Engineer: The surface this nanobody covers on bacterial thioredoxin is mostly loops, with an exposed tryptophan and methionine beside an acidic stretch.

The target sequence is: MAIQFTDENVNDYIASSRPTLIDCWATWCGPCVRMSPIIDEVAAEFGDKANIGKYNVDEESDLSQQFRIMSIPTILFFKDGKLVDRLAGSQSKATLVDKLNSML

The starting nanobody is: QWQLVESGGGLVQAGGSLRLSCTASGFIFTLYNMGWYRQTAGNEREWVALIWRGGRANYADSVKGRFTISRDNAKNTVYLQMNSLKPEDTAVYYCTAVEYDEGLGREKIYWGQGTPVTVSS

Here is the predicted structure of the unmutated complex.
Amino acid sequence: MAIQFTDENVNDYIASSRPTLIDCWATWCGPCVRMSPIIDEVAAEFGDKANIGKYNVDEESDLSQQFRIMSIPTILFFKDGKLVDRLAGSQSKATLVDKLNSML
Amino acid sequence: QWQLVESGGGLVQAGGSLRLSCTASGFIFTLYNMGWYRQTAGNEREWVALIWRGGRANYADSVKGRFTISRDNAKNTVYLQMNSLKPEDTAVYYCTAVEYDEGLGREKIYWGQGTPVTVSS
């Protein structure tokens, strides 16, 4: 089940030892909405092995400001408190799974 | 042919205010995230602010609380209200429009020509 990341909770997930995948989105972003089922599938597949969820750039601001997110979808990958990768635009499930597996 | 035209730059004393404007043409304005960058001589361009299509604004730490970005979709115009100006804010300010290009699979950034701002001490 995909996590709802907020400015209040996201830093705790980022700081954990598990990989964290953050899908930055908004309701007006068609590609973001179409990618939502893929994020849900990845979250179900990884279960407790990774923190996987979505961050709404219309409702939150800290992550967008800190990492200078200028377009969506943008997917951020964290391990041990560090940004280890970011991808712009729509991504396939295979790409997301391969990236996460490399971080386990 | 797209165009971004900045205006409103000039000379102002420290503590003063300026409002920059940027009018877009050749775009479907409501599809773009709009923003501002600035550049001092010999340095890389520095991000200043972004306003998402949905209206949410984001700011660099150096300007947060002093600058306000807004957009008027009816006029195809983005604004940067700059208050409490400091000499460090002296730069050429560039308007930007950002889209995700689905065909190219990457961000595409469009730049204006820039409008100079000088803040005297």

How do they meet?

Analyst: All structures and binding outcomes here are computed, not measured. Numbering is sequential along each chain, with no antibody scheme. The binder's CDR2 lies across target Trp28, the acidic stretch from Asp58 to Glu60, and the loop carrying Met70. CDR1 hydrogen-bonds to that methionine's backbone, while CDR3 reaches target Ser71, Ser90 and Arg34.

Engineer: Take that design as the reference. Would a variant with binder Arg53 to Ala and Tyr100 to Phe outcompete it?

Analyst: No, it is predicted to lose. In the reference, Arg53 rests against target Trp28, while Tyr100 contacts target Gly89 and hydrogen-bonds to the Ser90 backbone. Shortening the arginine or removing the tyrosine's hydroxyl could be responsible, but the variant has no reliable placement to show which.

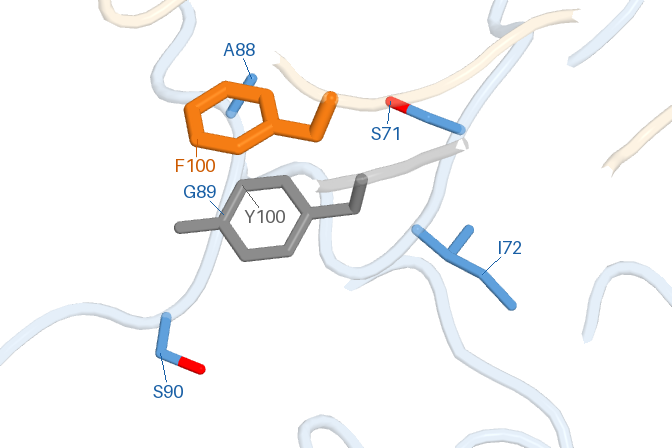
Binder Tyr100 to Phe near target Ala88, Gly89 and Ser90, with the old side chain gray, the new one orange and target residues blue. These views use one predicted model apiece and draw its polar contacts as dashes; some don't hold up in repeat predictions, and the text doesn't count them.

Engineer: Should Arg56 to His with Glu107 to His count as a gain in binding?

Analyst: No, the predicted loss is large. Arg56 lies along target Asp58 and Glu60 and hydrogen-bonds to Ser61, while binder Glu107 bonds to target Ser71. The new contacts are uncertain, but a shorter, mostly neutral histidine probably suits the acidic stretch less well.

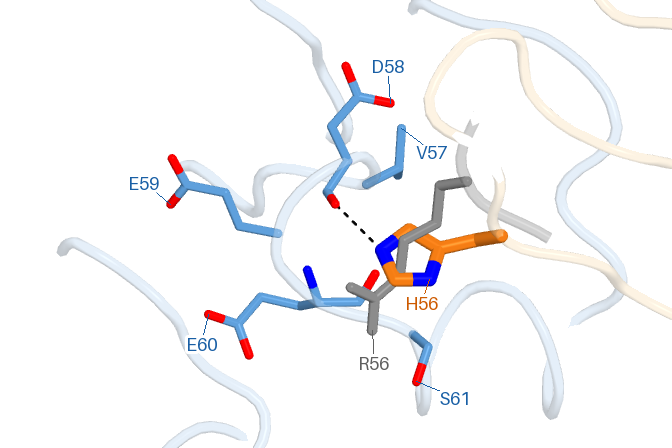
Binder Arg56 to His beside target Asp58, Glu60 and Ser61.

Engineer: Tell me whether Leu50 to Phe with Arg53 to Ser leaves binding better or worse.

Analyst: Worse, in the prediction. Leu50 touches target Met70, and Arg53 covers target Trp28. Phenylalanine may crowd the methionine, and serine offers the tryptophan little surface, though no dependable structure supports either reading.

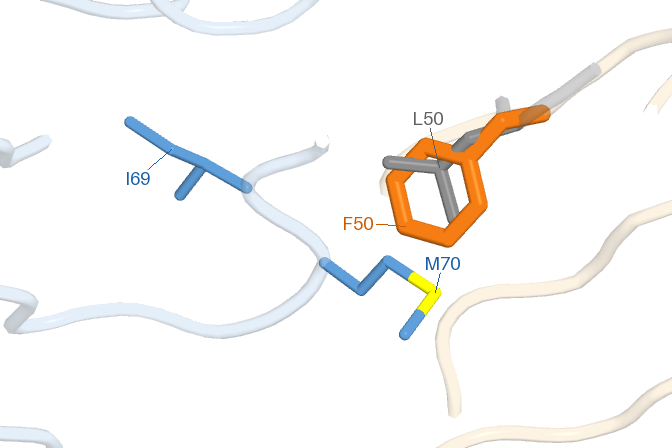
Binder Leu50 to Phe beside target Ile69 and Met70.

Engineer: Will the target be bound less tightly after Arg56 to Phe and Glu102 to Asp?

Analyst: Yes, far less tightly, as modelled. Phenylalanine removes the positive charge facing the target's acidic stretch and cannot hydrogen-bond to its Ser61. Aspartate shortens the side chain that forms a salt bridge with target Arg34. How this variant sits is unresolved.

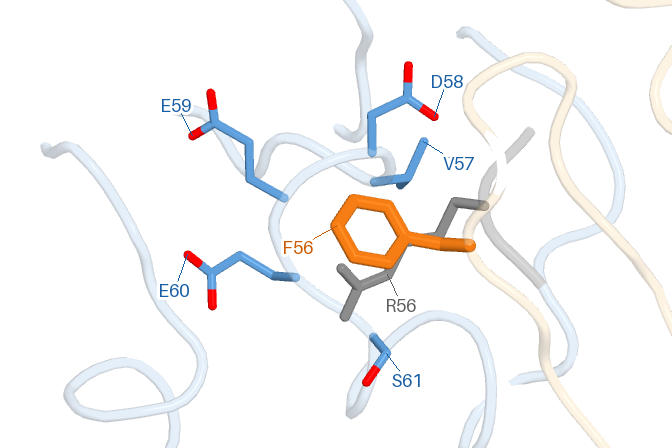
Binder Arg56 to Phe against the target loop from Val57 to Ser61.

Engineer: Would Gly54 to Lys with Arg56 to Met outcompete the reference?

Analyst: No, it is expected to lose badly, and its placement is uncertain. Gly54 only grazes target Trp28 and Asp58. Methionine keeps much of Arg56's length without its charge or hydrogen-bond donors, and a nearby lysine apparently cannot compensate. Replacing glycine may also strain the turn.

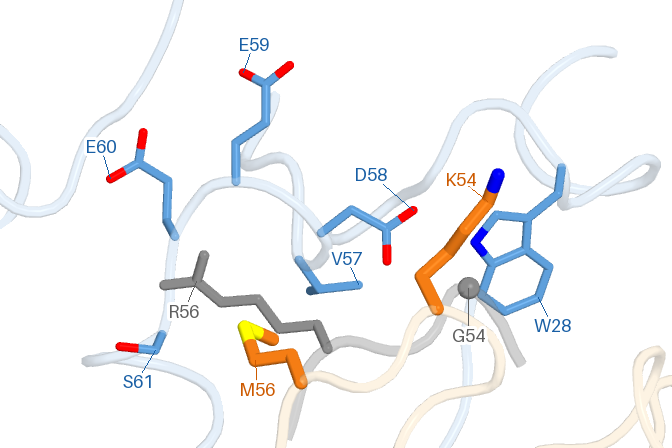
Binder Arg56 to Met and Gly54 to Lys near target Trp28, Asp58 and Glu60.

Engineer: Is Leu50 to Val with Trp52 to Asn a gain-of-binding variant?

Analyst: No, computed binding falls sharply. Leu50 meets only target Met70, but Trp52 spans target Trp28, Val57 and Ile69 through Ile72. No trustworthy arrangement emerges, and asparagine seems too small and polar to fill that largely hydrophobic hollow.

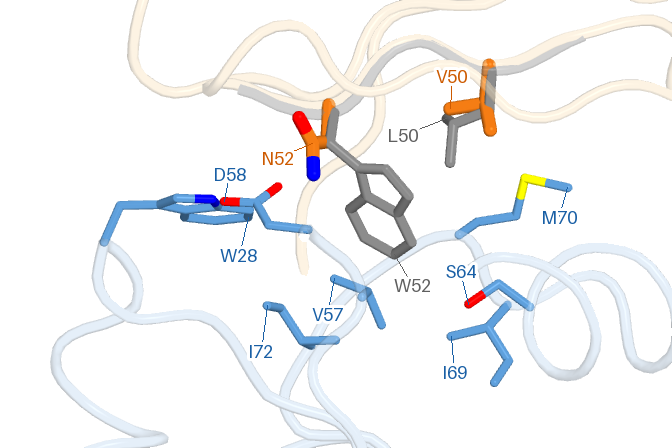
Binder Trp52 to Asn and Leu50 to Val, laid onto the reference pose, near target Trp28, Val57, Ile69 and Met70.

Engineer: Do Arg53 to Val and Lys108 to Ile leave binding better or worse?

Analyst: Far better by prediction, so this becomes the reference. Val53 keeps the contact with target Trp28, and a compact hydrophobic group may suit that ring. Position 108 has no consistent target contact either way, but could influence the loop's shape, so neither change gets sole credit. Binder Asn58 gains a hydrogen bond to target Ser64, and Glu107 gains one to the target's Ser71 backbone.

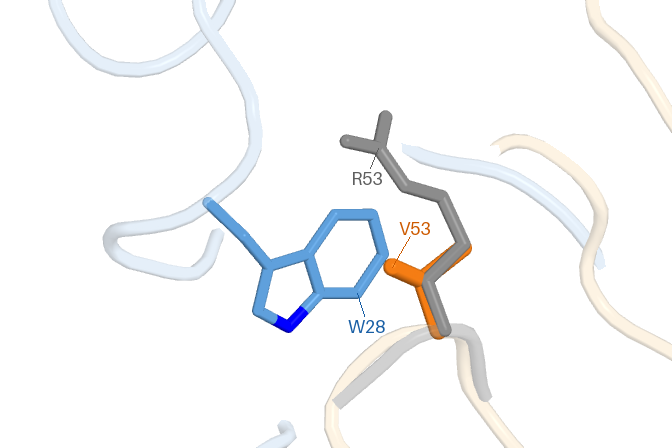
Binder Arg53 to Val beside target Trp28.

Engineer: Will the target be held less tightly after Asn33 to Ser and Asn58 to Gln?

Analyst: Yes, much less tightly, the prediction says. Ser33 retains the hydrogen bond to the target's Met70 backbone. Gln58 keeps the contacts with target Ser64 and Gln65, even adding a bond to the latter's backbone. The contacts don't explain the loss.

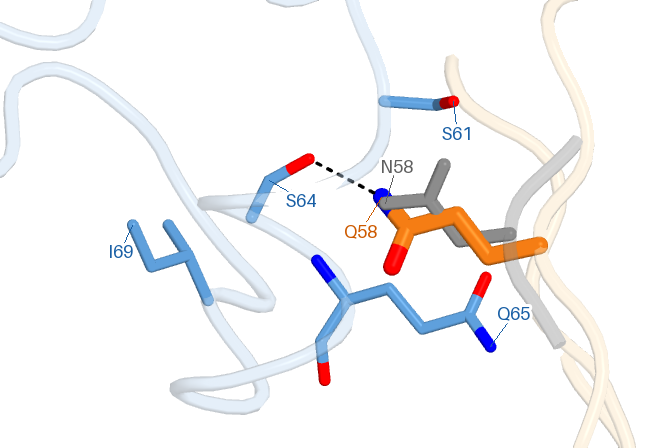
Binder Asn58 to Gln near target Ser61, Ser64 and Gln65.

Engineer: Would Glu99 to Arg with Glu102 to Asp outcompete the reference?

Analyst: Yes, it is predicted to, and both changes carry forward. Arg99 brushes target Ser71, where glutamate has no lasting contact. Glu102, which in the outgoing reference only skims target Pro31 and Ser90, gives way to an aspartate that packs against Pro31, hydrogen-bonds to Ser90 and forms a salt bridge with target Arg34. That may help, but so may the charge reversal at 99.

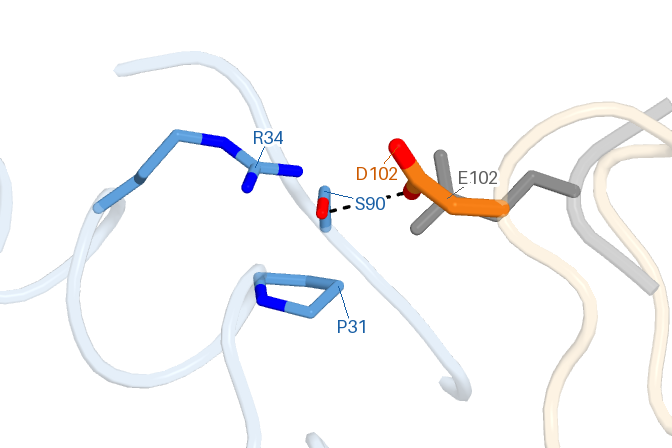
Binder Glu102 to Asp among target Pro31, Arg34 and Ser90.

Engineer: Should Tyr59 to Arg with Glu107 to Asp be considered a gain?

Analyst: No, predicted binding is about the same, so the reference stays. Binder position 59 bonds to target Gln65 through its own backbone, which arginine preserves. Asp107 loses some packing on target Ser71 but keeps the hydrogen bond, while binder Tyr100 gains some contacts and loses another.

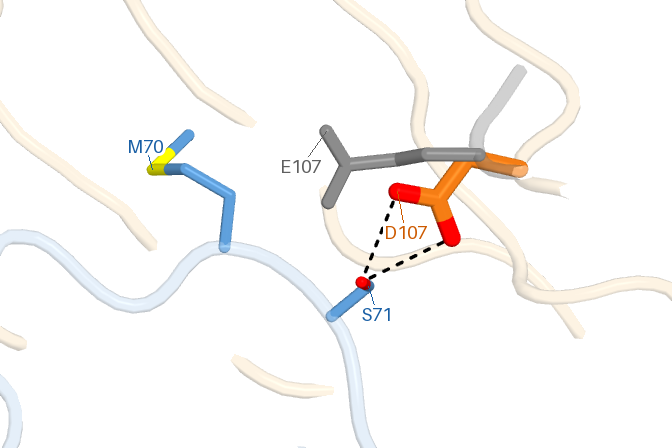
Binder Glu107 to Asp beside target Met70 and Ser71.

Engineer: Tell me whether Asp102 to Glu with Ile109 to Gln binds better or worse.

Analyst: Better, as computed, making it the new reference. Glu102 gives up the salt bridge to target Arg34, keeps Pro31, and adds packing and a backbone hydrogen bond at Ser90. Binder Asn58 switches its bond from target Ser64 to Ser61. Neither residue at 109 touches the target steadily, though an indirect contribution remains possible.

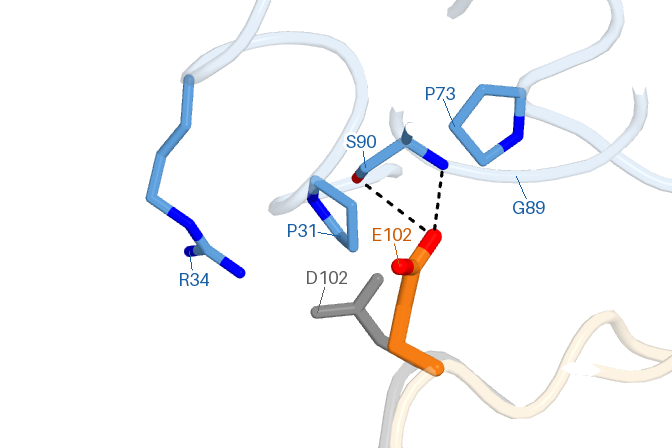
Binder Asp102 to Glu near target Pro31, Arg34 and Ser90.

Engineer: Will the target be bound less tightly after Leu31 to Tyr and Tyr32 to Phe?

Analyst: No, about equally tightly in the model, and the reference is unchanged. Neither CDR1 position engages the target consistently before or after, which probably explains the tolerance.

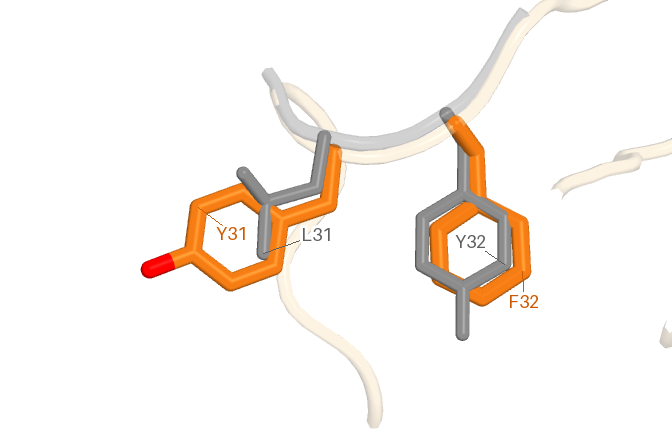
Binder Leu31 to Tyr and Tyr32 to Phe, with no target residue close enough to draw.

Engineer: Would Leu50 to Asp with Trp52 to Tyr beat the reference for the target?

Analyst: No, it is expected to lose. Tyr52 still touches target Trp28, Val57 and Ile69, and adds hydrogen bonds to Ser64 and the Ile69 backbone, but loses the packing on Met70, Ser71 and Ile72. Asp50 puts a charge against target Met70. Plausibly, the new polar bonds cannot repay the lost hydrophobic coverage.

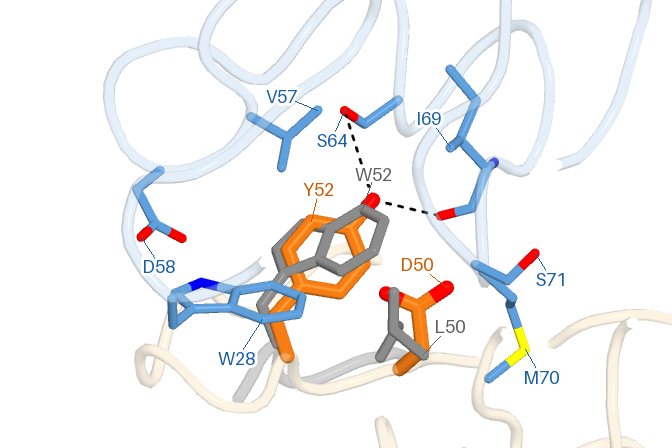
Binder Trp52 to Tyr and Leu50 to Asp near target Trp28, Ser64, Ile69 and Met70.

Engineer: Does Val53 to Leu with Val98 to Asp gain binding?

Analyst: No, it loses heavily in the prediction. Leu53 still meets target Trp28, and Asp98 still meets target Met70, but burying a carboxylate against methionine is probably costly. Binder Arg56 also loses hydrogen bonds to target Ser61 and the Glu60 backbone. A renewed salt bridge from Glu102 to target Arg34 does not rescue the variant.

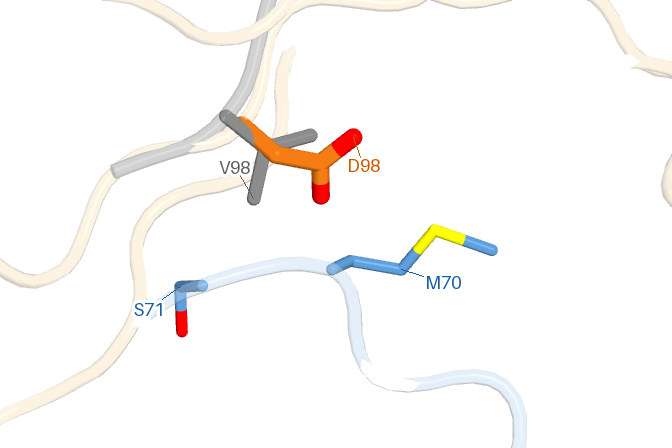
Binder Val98 to Asp beside target Met70 and Ser71.

Engineer: Is binding better or worse with Val53 to Trp and Glu107 to Gln?

Analyst: Far worse, as modelled, with no convincing bound arrangement. Tryptophan may be too bulky where valine meets target Trp28, and neutral glutamine may be a poorer partner than a carboxylate for target Ser71. The two effects can't be separated.

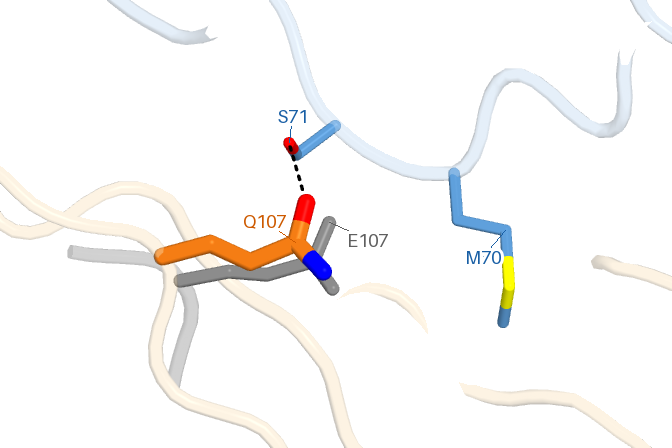
Binder Glu107 to Gln beside target Met70 and Ser71.

Engineer: Will Leu50 to Gly with Tyr59 to Leu loosen the hold on the target?

Analyst: No, the predicted hold is about equal, so the reference stands. Gly50 hardly reaches target Met70, and binder Tyr37 loses its contact there too. Leu59 preserves the main-chain bond to target Gln65. Binder Tyr100 picks up contacts with target Pro31, Pro73 and Ser90, which may offset the losses.

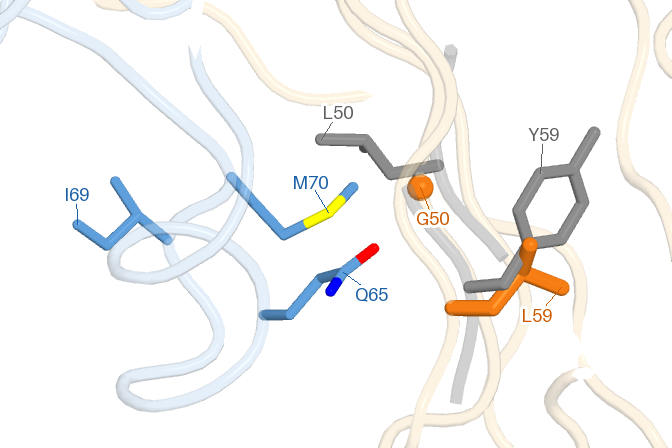
Binder Leu50 to Gly and Tyr59 to Leu near target Gln65, Ile69 and Met70.

Engineer: Would Asn58 to Val with Val98 to Phe outcompete the reference?

Analyst: No, it is predicted to lose by a wide margin. Val58 lies against target Ser64 and Gln65 but cannot make asparagine's hydrogen bond to Ser61. Phe98 still touches target Met70, yet binder Asn33 and Tyr37 lose their contacts with that methionine, suggesting the larger ring disturbs the fit.

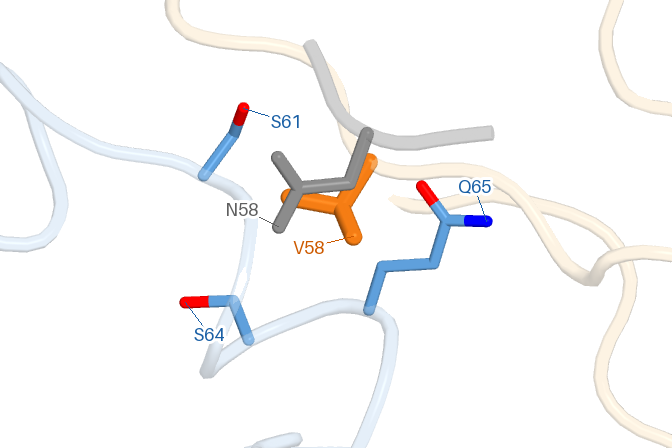
Binder Asn58 to Val near target Ser61, Ser64 and Gln65.

Engineer: Which design ranks best overall?

Analyst: The one carrying Arg53 to Val, Glu99 to Arg, Lys108 to Ile and Ile109 to Gln, with position 102 back at glutamate. It is predicted to bind far better than the start, with a confidently modelled interface.

Its sequence is: QWQLVESGGGLVQAGGSLRLSCTASGFIFTLYNMGWYRQTAGNEREWVALIWVGGRANYADSVKGRFTISRDNAKNTVYLQMNSLKPEDTAVYYCTAVRYDEGLGREIQYWGQGTPVTVSS

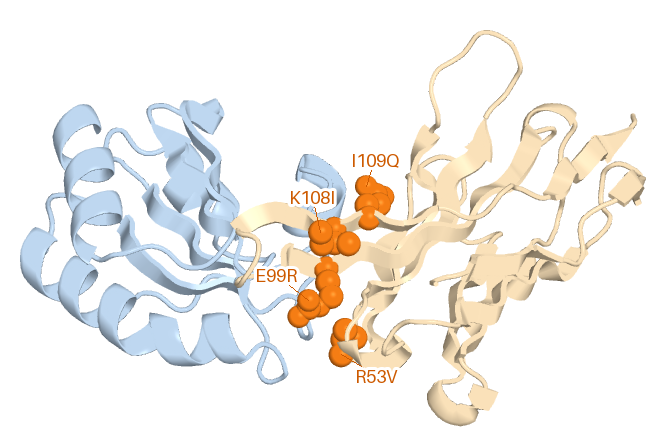
The whole final complex, with the target pale blue, the binder pale orange and side chains that differ from the start as orange spheres.

Engineer: What does this target want from a binder?

Analyst: The changes come in pairs, so individual preferences are inferences. The predictions favor a hydrophobic centre: binder Trp52 spanning target Trp28 and the Met70 loop, a compact valine at 53 against Trp28, and another at 98 against Met70. Around it, they favor binder Arg56 along the acidic stretch, Asn33 bonding to the target's Met70 backbone, Asn58 by target Ser61 and Gln65, and Tyr100 over target Gly89. Acidic side chains suit binder 102 and 107, facing target Ser90 and Ser71 respectively.

Binder positions 31, 32 and 59 look tolerant, and 50 can shrink in at least one combination. Changes at 99, 108 and 109 accompany predicted gains despite little direct contact. The predictions argue against replacing Arg56 or Trp52, disturbing the two asparagines, putting charge or bulk at 98, enlarging Val53, or removing the charge at 107.